# A minibinder against a bacterial cell wall hydrolase

A phenylalanine in a loop is the most distinctive residue of this site on a bacterial cell wall hydrolase. Around its ring lie polar loop residues, a β-strand and a short stretch of helix. The binder set against it has 65 residues. All structures and binding effects described here are computed estimates that experiments would have to confirm.

Target sequence: MSETKKSGFEVFEGLDDKKLMALCLWGEARGEPLSGKIGIAFVIMNRVKKDGWFGSTIKKVILKPKQFSCFNEKDPNRVKLVMLAQNWDYFFQKDKALRECYYVAEKIIEDNTFQDNVFGATHYKTAKCRASWADSMQLVAVIGNHEFYVEKKEETHGN

Starting binder: QKKKYLIVEGYKKGGKLVFRRVLELENGKAEINGVIVSVSDVAKYLKEIFVDDFDVEIKRLEEVN

Here is the predicted structure of the unmutated complex.
């Protein structure tokens, strides 16, 4: 494996957390309102806080296989994400949605500008998508085209 | 001793749900995102999280056992 033929995973693994989160938000929510991008960013951070199956770092959570479809090998967005990563300065200048995603990522990672508008949610789906896990979870927010869910772990687990 | 809960639902103009919370009350206060808030301030605090994005209206605010 040479540096001239880096895999998509190697490209993404080499990014700092802000850029990687920005790409995730771009792939998942580039057309969503700012609050929707913020909500997904908090899902990522809430998963990190759970420090378990999801992964213990931003990078592990985002790159865990099959968790964010835009990173799936056959997803149409994956090629676009690689292109953005390898040509960051060019696309950051040209793509308003990428700049907005990076802004959200920067603020979520580096300070407390935003408050968790999805209230500890670790899952989301589009309204039309059916997901079996949703039946056992509690809907806590609806932002843009996304529904956000937290586990129904009784009040003893409702931190 | 019985536990008290606060059920809070916020909606957009037009009736679409924005949030639903079931908050355990301890000494007349709830915890939201790590912040302790009195029952009288819960609605204001939740609306501030959304900061005019949705023009949110609280349509359900009730204590239950």
């Amino acid at each position: 494996m040479s540096e001239t033929k880096k895999s998509g995973f190697e490209v993404f693994e080499g990014l700092d957390d802000k850029k990687l989160m920005a790409l995730c938000l771009w792939g998942e929510a580039r057309g969503e309102p700012l609050s929707g991008k913020i909500g997904i960013a908090f899902v990522i951070m809430n998963r990190v806080k759970k420090d378990g199956w999801f992964g213990s770092t931003i990078k592990k959570v985002i790159l865990k296989p099959k968790q964010f479809s835009c990173f799936n090998e056959k997803d149409p967005n994956r090629v676009k994400l690689v292109m953005l990563a390898q040509n960051w300065d060019y696309f950051f200048q040209k793509d308003k949605a990428l700049r907005e995603c990076y802004y959200v990522a920067e603020k979520i990672i580096e300070d407390n500008t935003f408050q968790d508008n999805v209230f500890g949610a670790t899952h989301y789906k589009t309204a039309k998508c059916r997901a079996s896990w949703a039946d056992s979870m509690q809907l806590v927010a609806v932002i843009g085209n996304h529904e956000f869910y937290v586990e129904k772990k009784e009040e003893t687990h409702g931190n | 001793q019985k536990k008290k809960y606060l059920i809070v639902e916020g909606y957009k103009k037009g009736g679409k749900l924005v949030f639903r919370r079931v908050l355990e009350l301890e000494n007349g206060k709830a915890e939201i995102n790590g912040v302790i808030v009195s029952v009288s301030d819960v609605a204001k605090y939740l609306k501030e999280i959304f900061v005019d994005d949705f023009d949110v209206e609280i349509k359900r605010l009730e204590e239950v056992n």

The phenylalanine is the target's F119, and the starting binder surrounds it with F19, R21, I32, L46, I49 and F50. On one side, the binder's strand 2 pairs with the target's strand, backbone to backbone, through V18 with V142 and R20 with V140. On the other, the binder's Y45 hydrogen-bonds to the target's Q115, and its N33 to the backbone of the target's D116.

Each candidate is made from the best design so far, called the reference, and compared with it. Substitutions always refer to the binder.

## Helix 1 and the aromatic contacts

The first candidate, V39K+E48S, ranks better than the starting binder and becomes the reference. Both positions lie in helix 1, and neither holds a steady contact with the target before or after. The pair makes the binder more positive and replaces a nonpolar valine, but the contacts do not explain the gain.

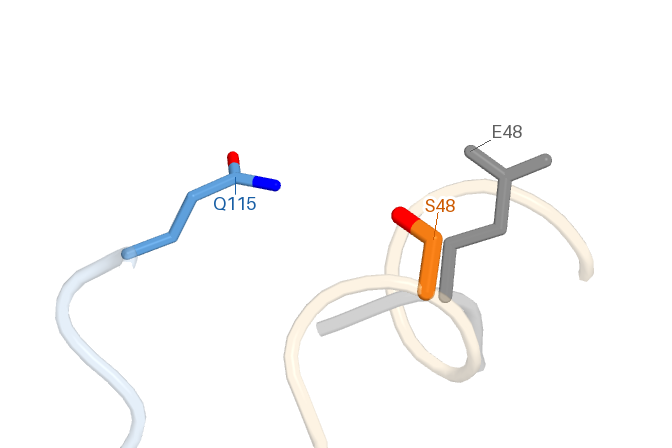
E48S near the target's Q115, with the old side chain in gray, the new one in orange and target residues in blue. These views use one predicted model apiece and draw its polar contacts as dashes; the text follows the consensus of the predictions, so the two can differ.

With F19L+D53K, predicted binding is far weaker, and the model finds no reliable placement for the binder. In the reference, F19 on strand 2 lies against the target's F119 and A141, while D53 in a loop hydrogen-bonds to the backbone of the target's L34. Leucine lacks the broad ring and lysine reverses the charge, so either could be responsible.

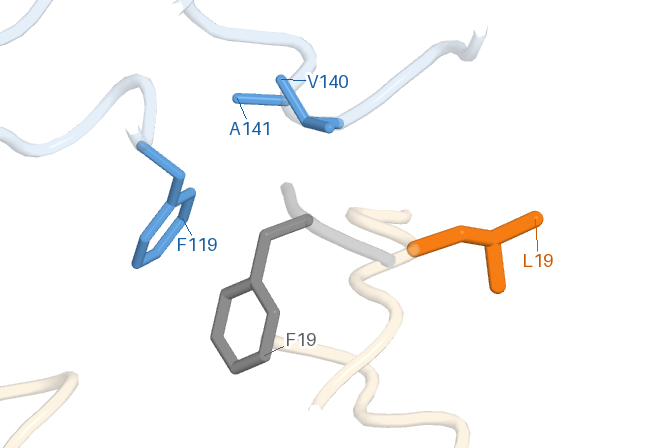
F19L overlaid on the reference pose, with the target's F119, V140 and A141.

Y5R+Y45K is favored by the calculation, and both substitutions are kept. Position 5, on strand 1, makes no lasting contact in either form. In helix 1, K45 takes over the tyrosine's hydrogen bond to the target's Q115. A flexible amine can evidently serve this polar partner, although the gain belongs to the pair.

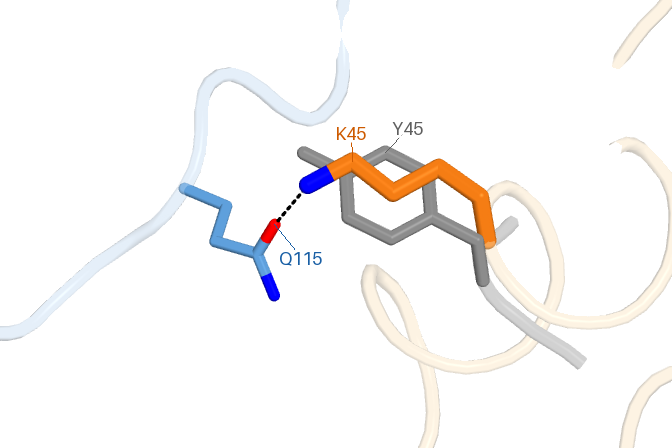
Y45K beside the target's Q115.

F19V+F50M ranks far worse and has no dependable pose. It removes two rings that rest on the target's F119, one from strand 2 and one from the loop after helix 1, where F50 also covers the target's N117. Valine is short and methionine flexible, which suggests that nonpolar character alone may not replace the fit of a flat ring.

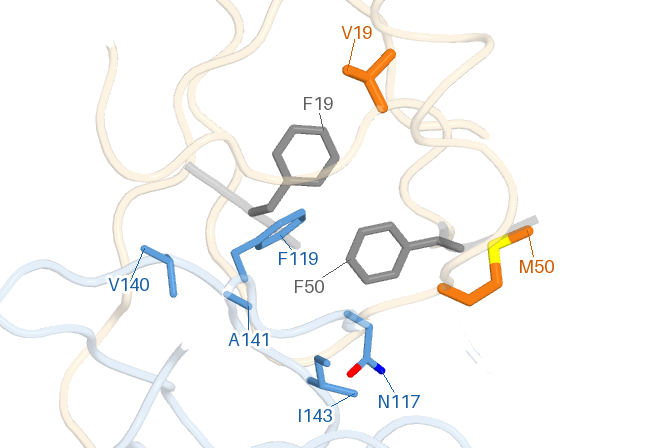
F19V+F50M overlaid on the reference pose, with the target's N117, F119, V140, A141 and I143.

## The loop after helix 1 and the face of strand 2

A43K+F54I is expected to help, and it becomes the new reference. Position 43 in helix 1 stays out of steady contact. F54, in the loop, only grazes the target's S35, and I54 makes no lasting contact at all. The gains appear elsewhere: the binder's V51 now packs against the target's S35 and I38, and F19 regains its contact with A141. Removing a bulky ring may let the loop settle closer to the target's helix.

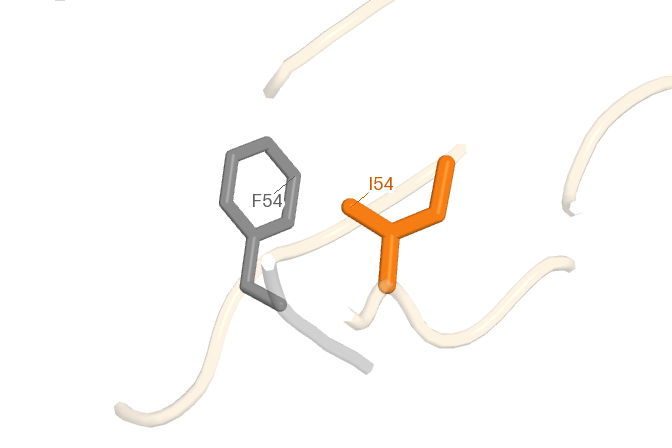
F54I, with the old binder overlaid on the new pose and no target residue close enough to be drawn.

The calculation strongly disfavors F19L+F50Y and cannot place it with confidence. Leucine again replaces the ring that spans the target's F119 and A141, while tyrosine adds a hydroxyl to the ring lying on N117 and F119. Every candidate so far that replaces F19 has lost its pose, which points to that ring, though each carries a second substitution.

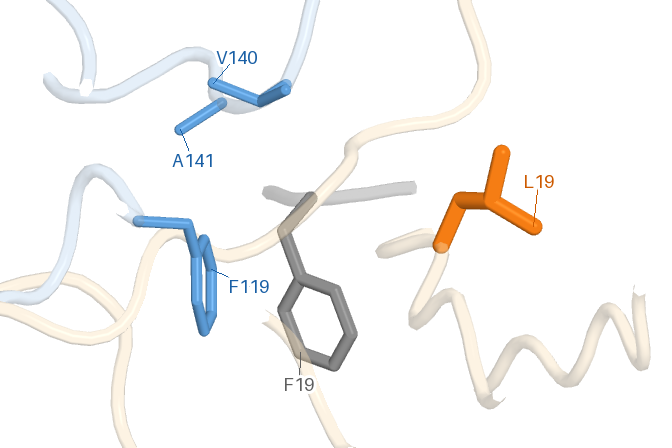
F19L overlaid on the reference pose, beside the target's F119, V140 and A141.

K3Q+R21M is much less likely to bind, by the model. Position 3 on strand 1 has no steady contact either way, and M21 on strand 2 still packs against the target's F119, as the arginine does. The contacts therefore leave the drop unexplained. Both substitutions remove a positive charge, and arginine's flat guanidinium group may offer an aromatic ring something methionine cannot.

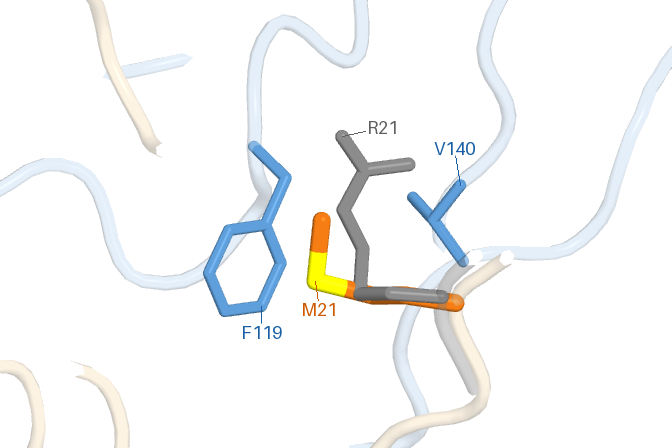
R21M beside the target's F119 and V140.

R21E+S48N also ranks far worse, this time without a credible pose. In the reference, R21 lies on the target's F119, and the backbone of S48 in helix 1 now hydrogen-bonds to the target's Q115. Glutamate is shorter than arginine and its negative charge is a poor match for a ring face, although asparagine could also disturb the fit near Q115.

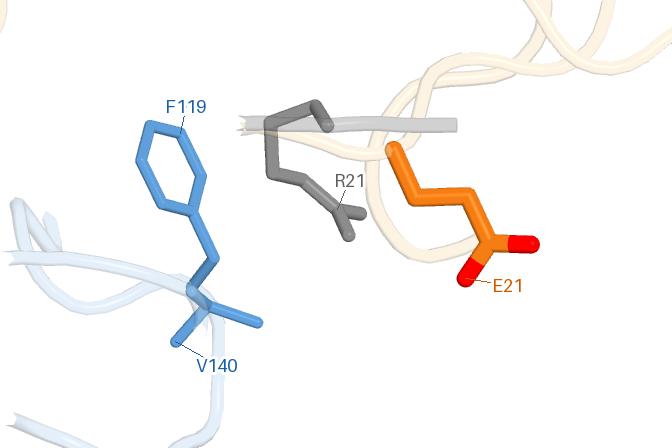
R21E overlaid on the reference pose, with the target's F119 and V140.

Predicted binding is stronger with D52E+I54V, which takes over as the reference. Both substitutions are conservative and lie in the loop after helix 1. E52 keeps the aspartate's hydrogen bond to the target's S35, and V54, like isoleucine, has no steady contact. Glutamate's extra methylene may let it reach the serine more comfortably, but the two effects cannot be separated.

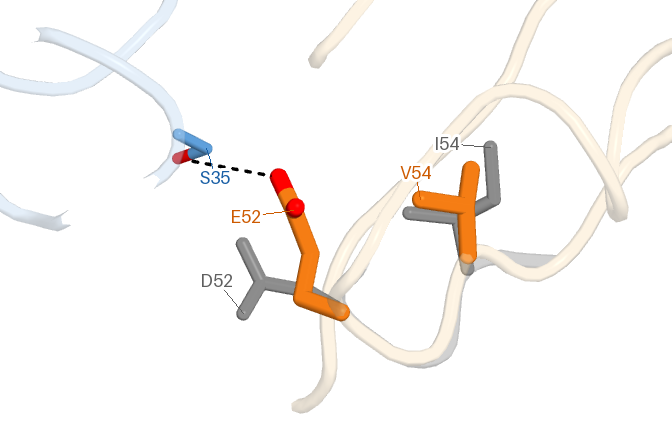
D52E+I54V with the target's S35.

## The paired strands and the outer loops

R20F+V64N is expected to hurt badly, and the binder has no reliable pose. R20 pairs with the target's V140 through backbone hydrogen bonds, which phenylalanine could in principle also make. V64, on strand 5, has no steady target contact. The ring may crowd the strand pairing, or asparagine may weaken the binder's own sheet.

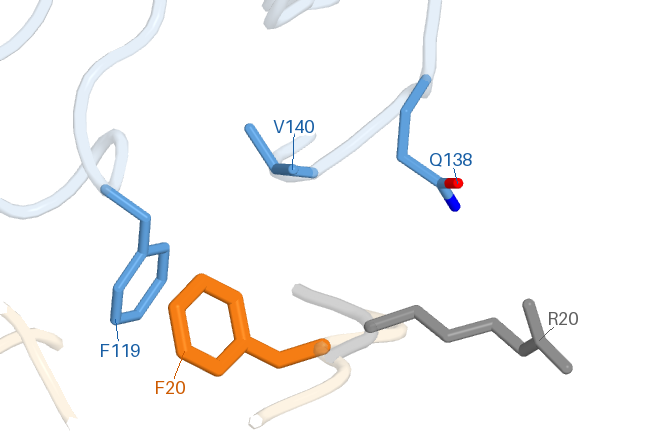
R20F overlaid on the reference pose, with the target's F119, Q138 and V140.

K12D+G28D ranks about level with the reference and is not carried forward. Both loop positions lack steady contacts before and after, while the binder's K16 regains a hydrogen bond to the backbone of the target's G144. The candidate is markedly more negative at no clear cost, so overall charge alone is unlikely to account for the earlier results.

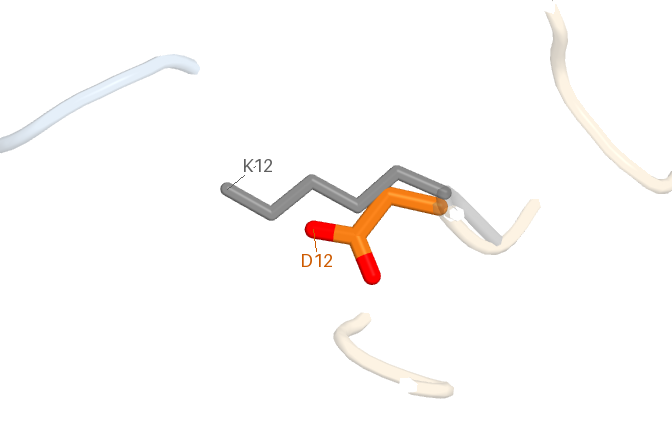
K12D, with no target residue close enough to be drawn.

G28D+K45Y ranks worse, and the reference stands. D28 again makes no lasting contact, and Y45 hydrogen-bonds to the target's Q115 just as lysine does. The binder's I32 returns to the target's F119, but S48 loses both the backbone and side-chain hydrogen bonds it has with Q115 in the reference. Since G28D also belongs to the preceding neutral pair, tyrosine is the likelier cause, perhaps because its bulk shifts helix 1 against the glutamine.

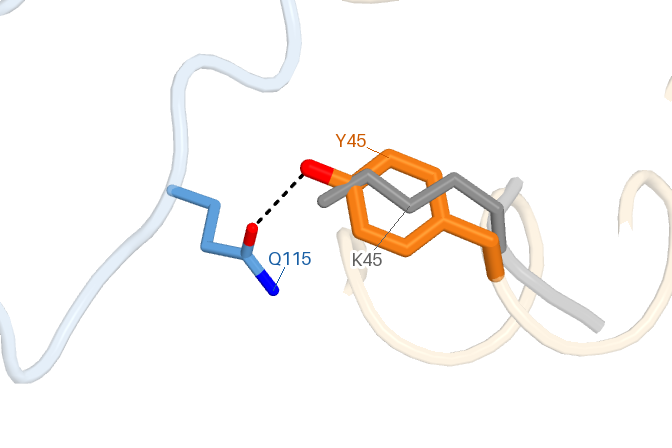
K45Y beside the target's Q115.

## The polar rim and the target's helix

N33H+E52D is far less likely to bind, by the model, and yields no trustworthy pose. In the reference, the loop residue N33 hydrogen-bonds to the backbone of the target's D116, and E52 to the target's S35. Aspartate at 52 supports a pose in earlier references, so suspicion falls more on histidine, whose ring may not fit where the small amide does.

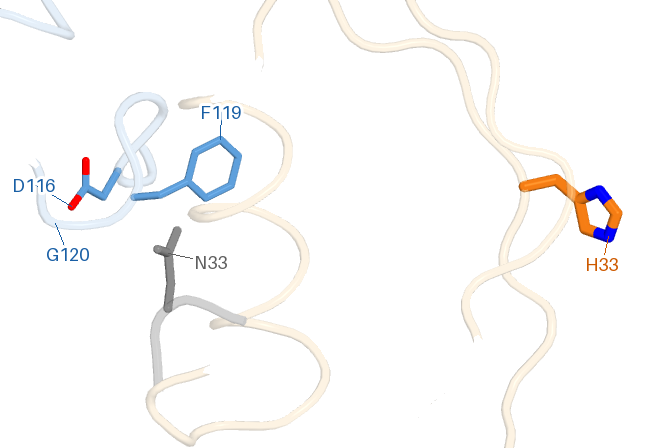
N33H overlaid on the reference pose, with the target's D116, F119 and G120.

For E52Q+V64N, predicted binding is much weaker, and the placement is again uncertain. Glutamine has the reach of glutamate but not its charge, and may accept a hydrogen bond from the target's S35 less strongly. However, V64N now appears in two candidates that lose their pose, so an effect on the binder's own strand 5 is also plausible.

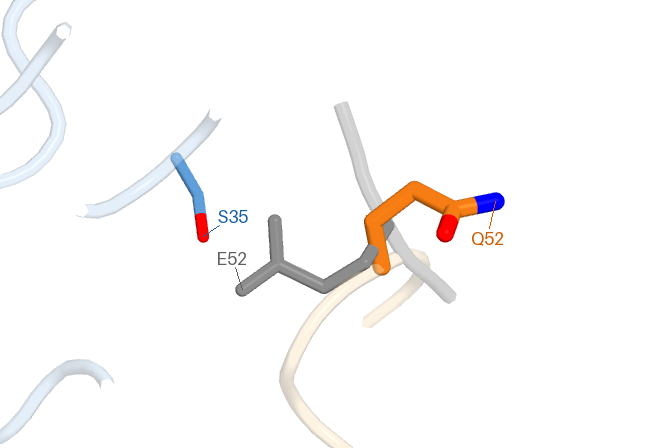
E52Q beside the target's S35.

R21I+V51T is heavily disfavored, with no convincing pose. The reference's V51 sits in a largely nonpolar patch formed by the target's L34, S35, I38 and F114. Threonine has nearly the same shape but brings a hydroxyl that is costly to bury. Isoleucine meanwhile removes the long, charged side chain from the target's F119, so either substitution could explain the result.

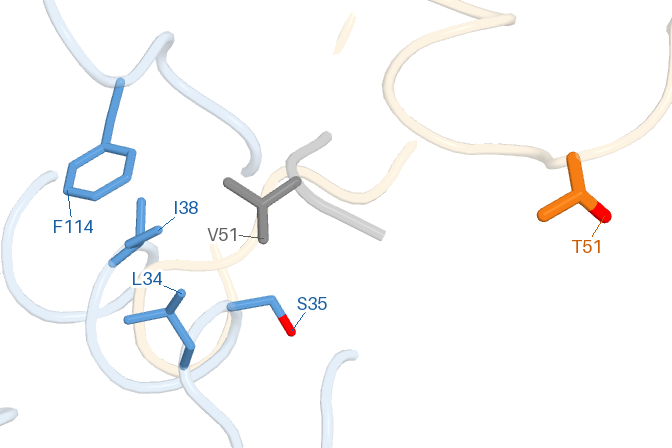
V51T overlaid on the reference pose, with the target's L34, S35, I38 and F114.

K45R+F50Y ranks far worse. R45 still hydrogen-bonds to the target's Q115, and Y50 keeps the packing on N117 and F119 while adding a hydrogen bond to the backbone of N117. Yet S48 loses its side-chain bond to Q115, and V51 its contact with the target's S35. The larger side chains may displace their neighbors, so a new hydrogen bond need not be a net gain.

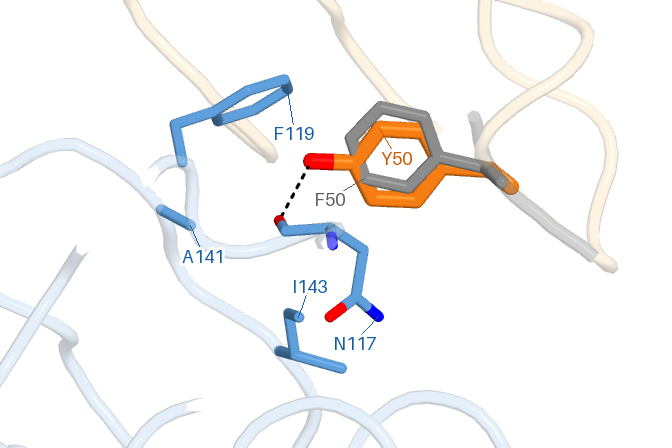
F50Y with the target's N117, F119, A141 and I143.

S48E+V64I leaves predicted binding essentially unchanged and is not adopted. E48 keeps the backbone hydrogen bond to the target's Q115 but lacks serine's side-chain bond, which suggests that the latter is dispensable. I64 has no steady contact and, like valine, is a branched nonpolar residue well suited to a strand.

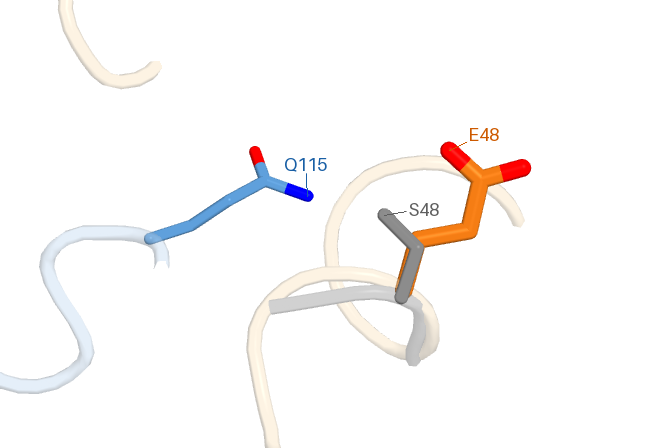
S48E beside the target's Q115.

## The interface as a whole

The best design is the reference established by D52E+I54V. It differs from the starting binder by Y5R+V39K+A43K+Y45K+E48S+D52E+F54V, ranks far better, and has a confidently predicted interface.

Final binder: QKKKRLIVEGYKKGGKLVFRRVLELENGKAEINGVIVSKSDVKKKLKSIFVEDVDVEIKRLEEVN

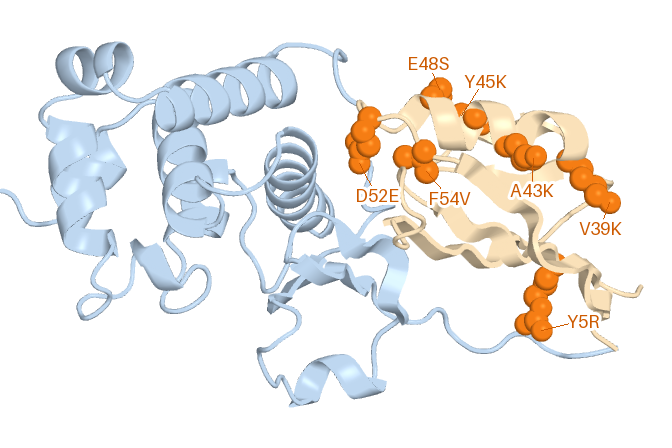
The final complex, with the target in pale blue, the binder in pale orange and side chains that differ from the start as orange spheres.

The predictions favor a binder that encloses the target's F119 with phenylalanines at 19 and 50, aliphatic side chains at 46 and 49, and arginine at 21, while the backbone at 18 and 20 pairs with the target's V142 and V140. Toward the target's helix, they favor a small nonpolar residue at 51 and a glutamate at 52 that reaches S35. Along the target's polar loop, they favor asparagine at 33 for the D116 backbone, and lysine at 45 together with the backbone of 48 for Q115.

Because substitutions come in pairs, these preferences remain inferences. On that footing, the predictions argue against replacing F19, F50 or R21, adding a hydroxyl at 51, placing rings at 20, 33, 45 or 54, and putting asparagine at 64.